Researcher: The site on this Fido domain-containing protein from Peptoniphilus is mostly helical, and it mixes greasy side chains with charges of both signs. How does a nanobody cover the nonpolar surface while accommodating the charges beside it?

The target sequence is: MRYISAKEVIKIQEKLIKRYGGSYGIREMNLLNSSIESVFQTFDGEELYPNILDKIIQISYSLIKNHCFIDGNKRIGIMILLYLLEINEVKHNLTNEDLIEIGLKVASGEMDKTNFKKIIEDNIR

The starting nanobody is: QLQLVESGGGLVQAGGSMRLSCAASRNTKFGPMGWHRQAPGKQRELVAKIVNDGTFYADSVKGRFTISRDNTKNTVYLQMNSLKVEDTAVYYCAARERLSGPLYWGQGTQVTVSS

In silico complex, binder last:
Amino acid sequence: MRYISAKEVIKIQEKLIKRYGGSYGIREMNLLNSSIESVFQTFDGEELYPNILDKIIQISYSLIKNHCFIDGNKRIGIMILLYLLEINEVKHNLTNEDLIEIGLKVASGEMDKTNFKKIIEDNIR
Amino acid sequence: QLQLVESGGGLVQAGGSMRLSCAASRNTKFGPMGWHRQAPGKQRELVAKIVNDGTFYADSVKGRFTISRDNTKNTVYLQMNSLKVEDTAVYYCAARERLSGPLYWGQGTQVTVSS
Repeated sequence: MRYISAKEVIKIQEKLIKRYGGSYGIREMNLLNSSIESVFQTFDGEELYPNILDKIIQISYSLIKNHCFIDGNKRIGIMILLYLLEINEVKHNLTNEDLIEIGLKVASGEMDKTNFKKIIEDNIR
Repeated sequence: QLQLVESGGGLVQAGGSMRLSCAASRNTKFGPMGWHRQAPGKQRELVAKIVNDGTFYADSVKGRFTISRDNTKNTVYLQMNSLKVEDTAVYYCAARERLSGPLYWGQGTQVTVSS
């Protein structure tokens, strides 16, 4: 799997704040690290997130929900979803309008992880 | 509509070098830009792409080809070194304005590598 480091996520947050405004900075560095790294965890010799898409979905969801940054957590989570889909050559139908709505609903708690996973999977080609 | 114009193709001897350029009509800073190629009778395949600041290559070109981007000119470059006859193809520029949305294609430029 081609993945993204915490340093690379921080650089994207900085670019997003520069473009859209808000405050730079990391609120919880340990949560940022775990949001990225926890998808490689195993239990009893088996991966908790065994395929590439499961890992991508979990990273994106965690970045939205864990509030790792002062600002831009919703945009970061959605941008990292798209970045990881692109670099792992996962084709999808997600439109910009879809992604705005999904990001808002996940951030507000209206869409849980199960429904987030389902809507992403239904748009994979 | 995003427009892409390729340049720099032509004939080159095996072992030689060539640089392709692709100018985009609009900013693609966050979107992917890259190169695909299609040899006669084969499917179009990814050669190299830039996504944000990351570079990605097909295994067949790693170490020989280098992709770079100049965001001030909305232009992506492909430096092709140690060219092989197998690299003969039409090379297409591809780009997306954002990480989502439609992928746009250039008209293609022929690269012919002779032995």

Modeller: All the structures and binding effects here are computed, and none is measured in a laboratory. Numbering runs sequentially along each chain, without an antibody scheme.

At the start, the binder's Lys49 and Arg96 form salt bridges with target Glu86, and its Asp53 forms one with target Lys15. Binder Val51, Phe56 and Leu99 share a patch made of target Met79, Leu82, Tyr83 and Ile87. Each round makes one swap in the incumbent, the best design so far, and is judged against it.

Researcher: Can I order valine in place of Gly54 without worrying about losing binding?

Modeller: No, predicted binding drops sharply. Gly54, in CDR2, has no stable contact with the target, and the valine variant cannot be placed reliably, so contacts don't explain the loss. The loop may need a backbone shape that glycine allows and branched valine resists.

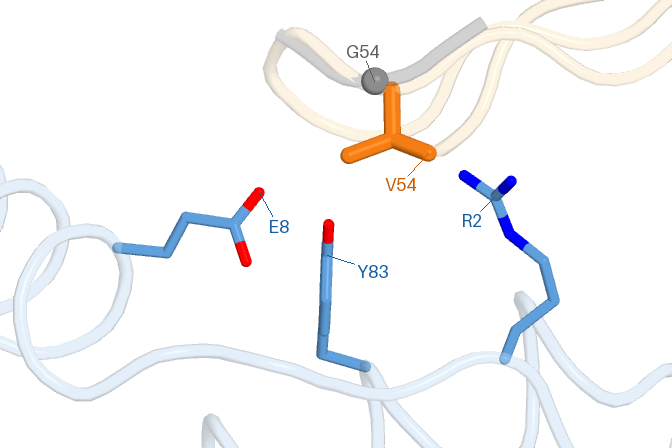
Valine in place of Gly54, with the old side chain in gray, the new one in orange and target Arg2, Glu8 and Tyr83 in blue. Throughout, dashed lines are the polar contacts of just the one model drawn; the text counts only contacts that most of the models share.

Researcher: Is binding preserved, improved or reduced with tyrosine in place of Pro32?

Modeller: Greatly reduced, in the prediction. Pro32, in CDR1, rests against target Glu86, and with tyrosine no dependable bound arrangement emerges. A large aromatic ring may not fit where the compact proline sits.

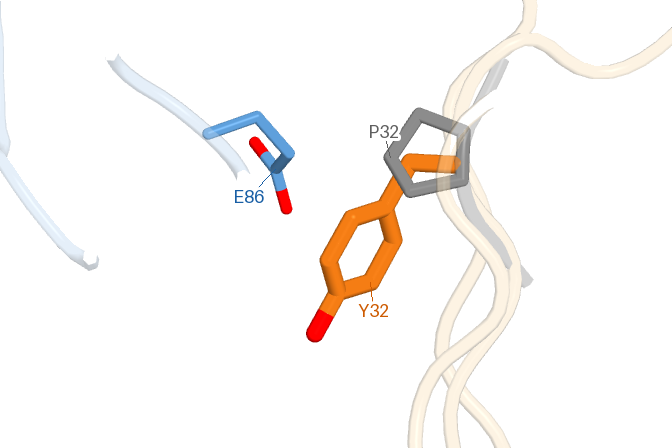
Tyrosine in place of Pro32, laid onto the incumbent's pose beside target Glu86.

Researcher: Suppose someone puts arginine in place of Pro32. Is that an upgrade?

Modeller: No, a large predicted downgrade. Arginine could in principle pair with target Glu86, but the proline's contact gives way to an uncertain complex. I infer that a complementary charge is little use without room for the side chain.

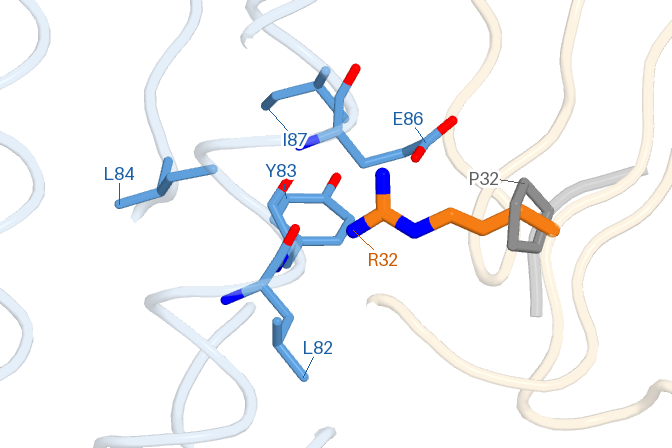
Arginine in place of Pro32, overlaid on the incumbent's pose with target Leu82, Tyr83, Glu86 and Ile87.

Researcher: Would ordering arginine in place of Ser100 give me a better binder?

Modeller: No, a much worse one is expected. Ser100, in CDR3, lies against target Leu82, while the arginine variant has no trustworthy placement. A long, charged side chain may be costly to hold beside that nonpolar surface.

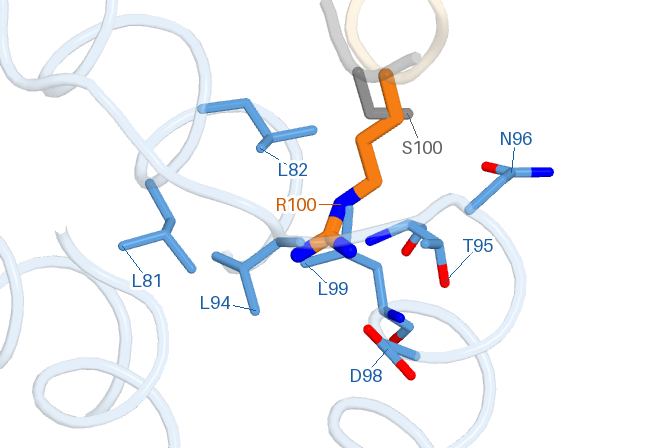
Arginine in place of Ser100, laid onto the incumbent's pose near target Leu82, Leu94 and Asn96.

Researcher: Is the variant with arginine in place of Lys49 worse than the incumbent?

Modeller: Yes, far worse as modelled. Lys49, in CDR2, lies along target Glu86, pairs with its charge and hydrogen-bonds to its backbone. Arginine keeps the charge, yet the complex becomes unreliable. Its broad, flat tip probably cannot reproduce the geometry of lysine's compact amine.

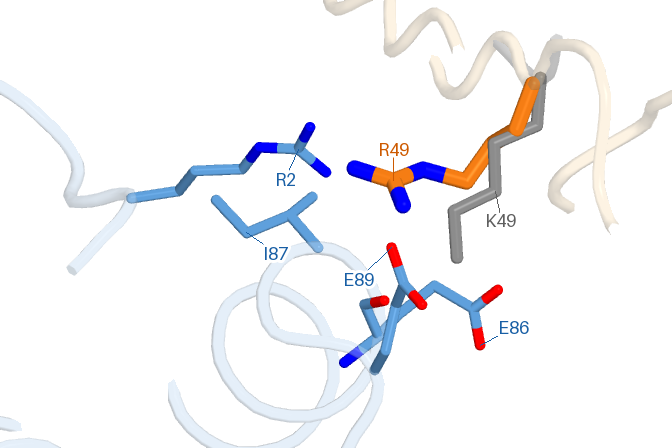
Arginine in place of Lys49, overlaid on the incumbent's pose with target Arg2, Glu86, Ile87 and Glu89.

Researcher: Tell me whether arginine in place of the binder's Leu99 improves affinity.

Modeller: No, computed affinity falls steeply. This CDR3 leucine nestles against target Met79, Leu82 and Tyr83, and with arginine the binder finds no convincing position. Burying a charge there would mean stripping away its water without supplying a partner, which may explain the loss.

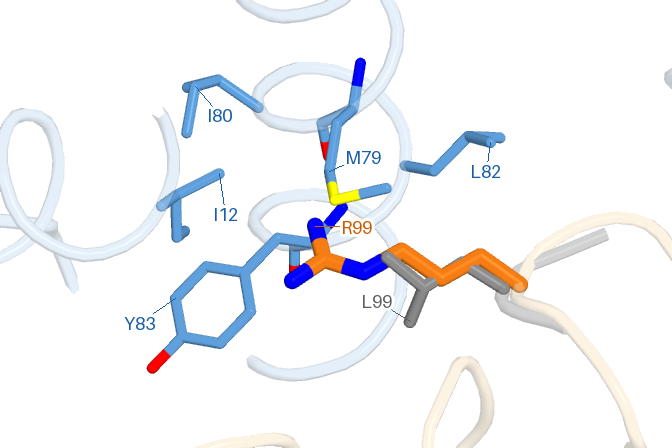
Arginine in place of binder Leu99, laid onto the incumbent's pose among target Met79, Leu82 and Tyr83.

Researcher: Can I order histidine in place of Pro32 and count on keeping binding?

Modeller: No, binding is expected to fall a long way. The proline's contact with target Glu86 again has no well-defined replacement. Tyrosine, arginine and histidine differ chemically but are all bigger than proline, which points to size.

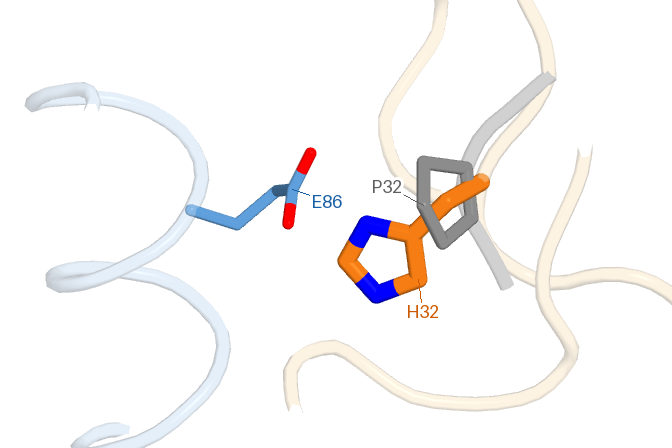
Histidine in place of Pro32, overlaid on the incumbent's pose next to target Glu86.

Researcher: Does tryptophan in place of Phe56 preserve, improve or reduce binding?

Modeller: It reduces predicted binding severely. Phe56, in CDR2, sits against target Arg2 and Ile87, and the tryptophan variant's position is unresolved. Both residues are aromatic, so the larger double ring may simply be the wrong shape. The starting design remains the incumbent.

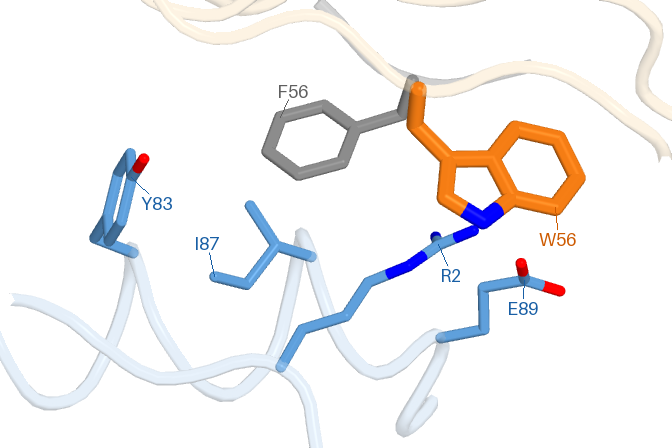
Tryptophan in place of Phe56, laid onto the incumbent's pose with target Arg2, Tyr83 and Ile87.

Researcher: Suppose the swap is glutamate in place of Lys29. Would that be an upgrade?

Modeller: Yes, a predicted upgrade, and it becomes the incumbent. Lys29, in CDR1, holds no lasting contact, whereas glutamate just grazes target Lys15. Some packing disappears, between binder Lys49 and target Glu86, binder Asn52 and target Tyr83, and binder Ser100 and target Leu82. The gain is plausibly electrostatic, since a negative charge replaces a positive one near a target lysine.

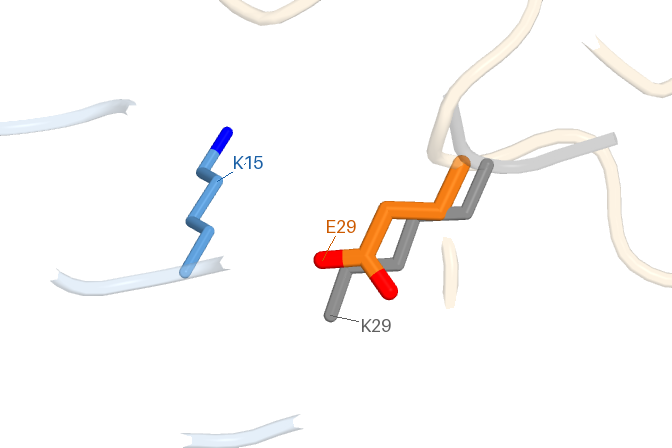
Glutamate in place of Lys29, shown with target Lys15.

Researcher: Would leucine in place of Asn52 give me a better binder than I have now?

Modeller: Yes, a better one by prediction, and it is carried forward with Glu29. In the incumbent, Asn52 of CDR2 touches target Ile12 and Lys15 and hydrogen-bonds to the lysine. Leucine gives up that bond and lies against target Ile12 and Tyr83. Covering nonpolar surface seems worth more here than a hydrogen bond that water could also supply.

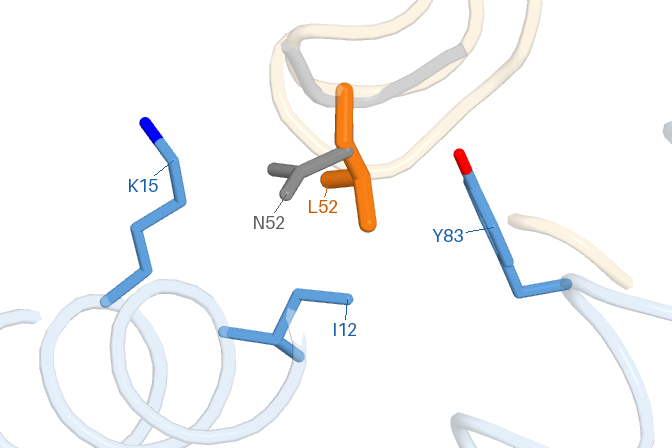
Leucine in place of Asn52, shown with target Ile12, Lys15 and Tyr83.

Researcher: Does serine in place of Arg98 bind worse than the incumbent?

Modeller: No, they are comparable as modelled, so Arg98 stays. This CDR3 arginine only brushes target Tyr20, and serine only brushes target Asn96. Neither appears to contribute much.

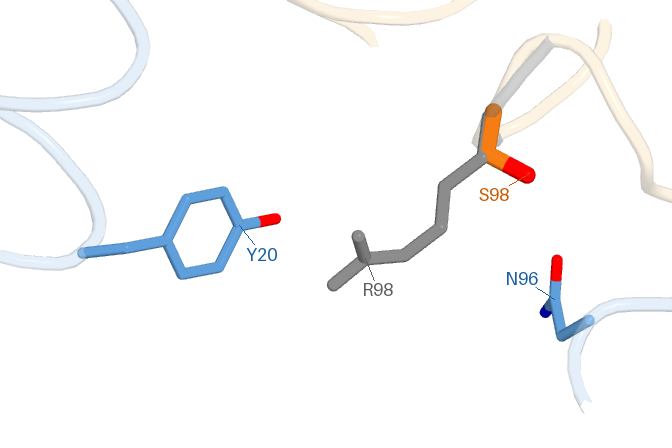
Serine in place of Arg98, shown with target Tyr20 and Asn96.

Researcher: Does tryptophan in place of Asp53 improve affinity for the target?

Modeller: No, computed affinity is steady, and the swap is not kept. This CDR2 position trades its salt bridge to target Lys15 for contact with target Ile4, Glu8, Ile12, Tyr83 and Ile87. Binder Phe30 gains a backbone hydrogen bond to target Tyr83, and binder Leu46 and Lys49 settle against target Glu89 and Glu86, respectively. However, binder Val51 leaves target Glu86 and Ile87, and binder Leu52 leaves target Tyr83. The gains and losses apparently cancel.

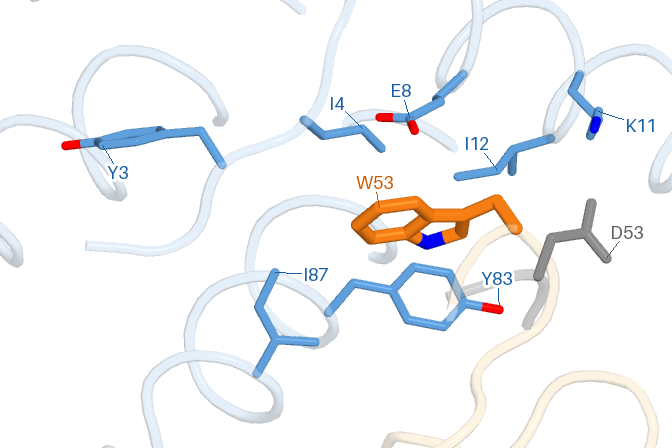
Tryptophan in place of Asp53, shown with target Ile4, Glu8, Ile12, Tyr83 and Ile87.

Researcher: Can I order tryptophan in place of Val51 without risking binding?

Modeller: No, a large drop is predicted. Val51, in CDR2, fits against target Tyr83, Glu86 and Ile87, and tryptophan exchanges the isoleucine for target Leu82. Binder Ser100 gains hydrogen bonds to target Leu94 and Asn96, but binder Asp53 and Arg96 lose their salt bridges, and binder Leu99 parts from target Tyr83. The bulky ring seems to push its neighbours off their partners.

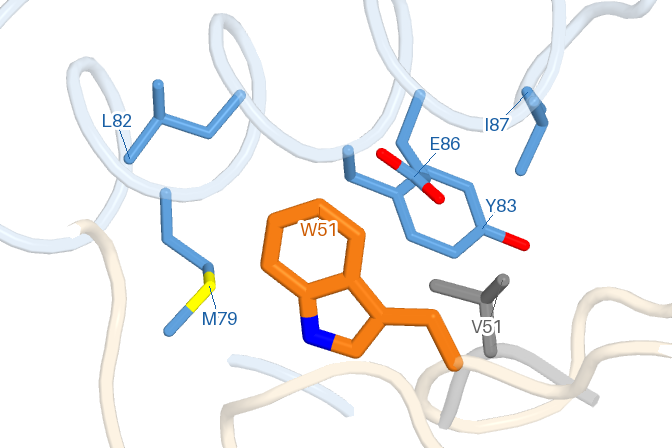
Tryptophan in place of Val51, shown with target Leu82, Tyr83, Glu86 and Ile87.

Researcher: With glutamate in place of Asp53, is binding preserved, improved or reduced?

Modeller: Preserved, according to the prediction. The longer acid keeps the salt bridge to target Lys15 and also reaches target Lys11, while binder Leu52 picks up target Met79. Those additions bring no clear benefit, so this round leaves the incumbent unchanged.

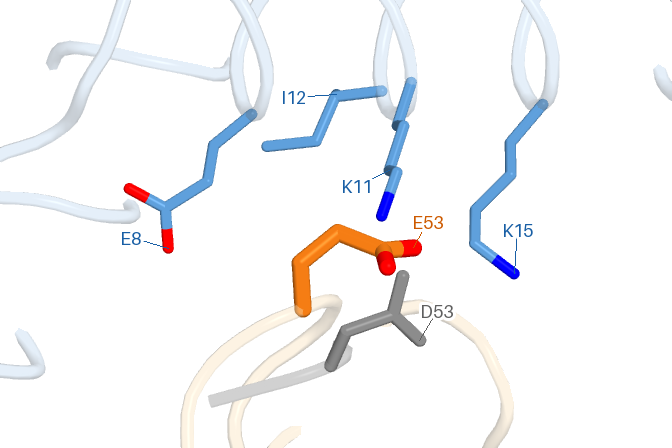
Glutamate in place of Asp53, shown with target Glu8, Lys11, Ile12 and Lys15.

Researcher: Suppose someone puts alanine in place of Pro32. Is that an upgrade for binding?

Modeller: Yes, a modelled upgrade, and Ala32 joins Glu29 and Leu52 in the incumbent. Alanine touches target Glu86 as proline does. Binder Leu52 now meets target Met79, binder Arg96 rests against target Glu86, and the backbone of binder Tyr57 hydrogen-bonds to target Arg2, although binder Leu99 loses target Met79. Given the three larger replacements, I infer that a small residue here lets the surrounding loops seat more closely.

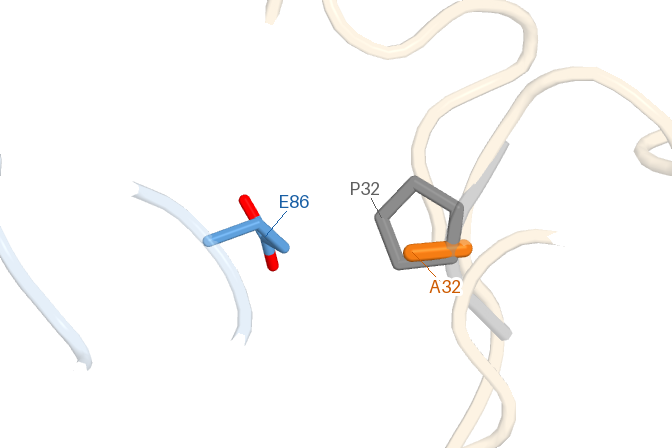
Alanine in place of Pro32, shown with target Glu86.

Researcher: Would ordering phenylalanine in place of Leu52 get me a better binder?

Modeller: No, an equivalent one is expected, and Leu52 stays. Phenylalanine keeps leucine's contacts with target Ile12, Met79 and Tyr83 and adds target Lys15. Meanwhile, binder Asp53 loses its salt bridge to that lysine, and binder Val51 loses target Glu86. Either nonpolar side chain seems to serve, with no net reward for extra size.

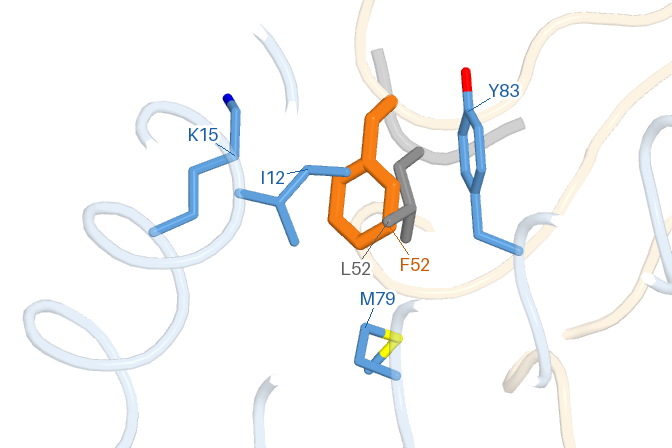
Phenylalanine in place of Leu52, shown with target Ile12, Lys15, Met79 and Tyr83.

Researcher: Is the variant with phenylalanine in place of Ser100 worse than the incumbent?

Modeller: No, their predicted binding is comparable, so serine is retained. Ser100 by now touches and hydrogen-bonds to target Asn96. Phenylalanine lies against that asparagine and the target's own Leu99 without the bond, and binder Arg96 loses its packing against target Glu86. Bulk is tolerable, so arginine's earlier trouble may come from its charge, though that round starts from a different incumbent.

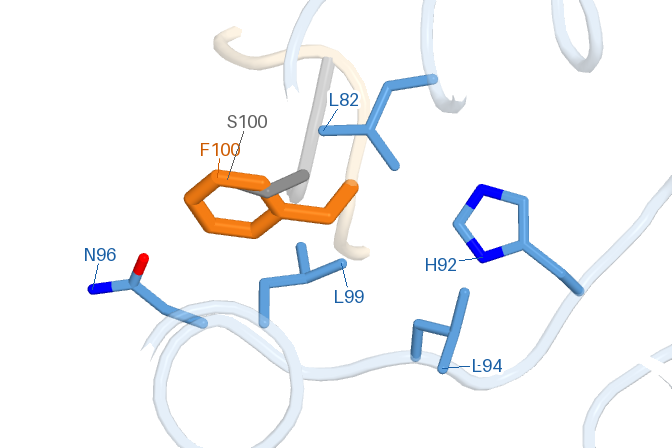
Phenylalanine in place of Ser100, shown with target Leu82, Leu94, Asn96 and Leu99.

Researcher: Tell me whether serine in place of Gly101 improves affinity.

Modeller: No, modelled affinity holds level, and the incumbent stands. Neither residue makes a lasting target contact from this CDR3 position. Binder Leu99 regains target Met79 and lets go of target Glu86, which looks like an even exchange.

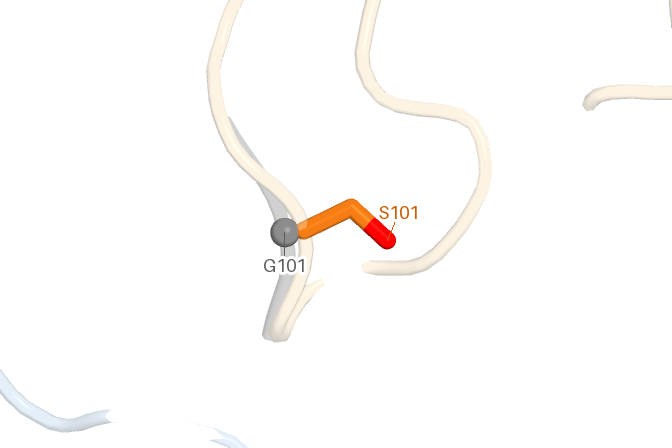
Serine in place of Gly101, with no target residue close enough to be drawn.

Researcher: Which design comes out best overall?

Modeller: The one with glutamate in place of Lys29, alanine in place of Pro32 and leucine in place of Asn52. Its predicted binding is far better than the starting design's, and its interface is modelled with confidence. In this complex, binder Glu29 makes both a salt bridge and a backbone hydrogen bond with target Lys15.

Its sequence is: QLQLVESGGGLVQAGGSMRLSCAASRNTEFGAMGWHRQAPGKQRELVAKIVLDGTFYADSVKGRFTISRDNTKNTVYLQMNSLKVEDTAVYYCAARERLSGPLYWGQGTQVTVSS

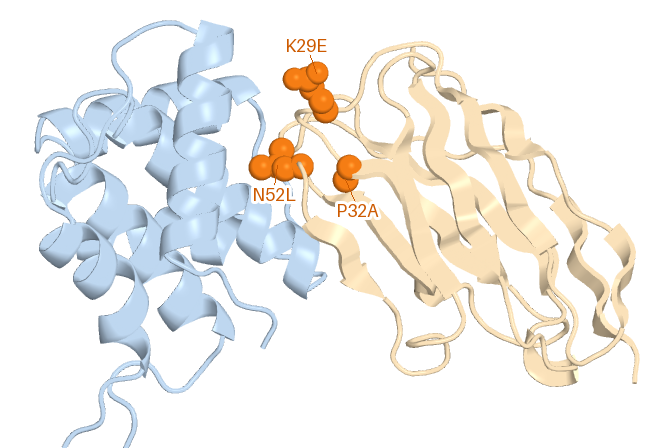
The whole final complex, with the target in pale blue, the binder in pale orange and the side chains that differ from the start as orange spheres.

Researcher: What does this target want from a binder?

Modeller: The predictions favor a nonpolar centre flanked by matched charges. Binder Val51, Leu52, Phe56 and Leu99 cover the surface formed by target Ile12, Met79, Leu82, Tyr83 and Ile87, and position 52 accepts leucine or phenylalanine. Binder Lys49 and Arg96 supply positive partners for target Glu86, with a small residue, preferably alanine, at binder position 32. Acids at binder positions 29 and 53 suit target Lys15, although broad packing can stand in for the salt bridge at 53.

On the binder, the predictions disfavor large side chains at 32, tryptophan at 51 or 56, valine at 54, and arginine at 49, 99 or 100. Serine at 98 or 101 and phenylalanine at 100 are tolerated without gain. Overall, they favor side chains that match the local charge or greasiness while fitting the space already there.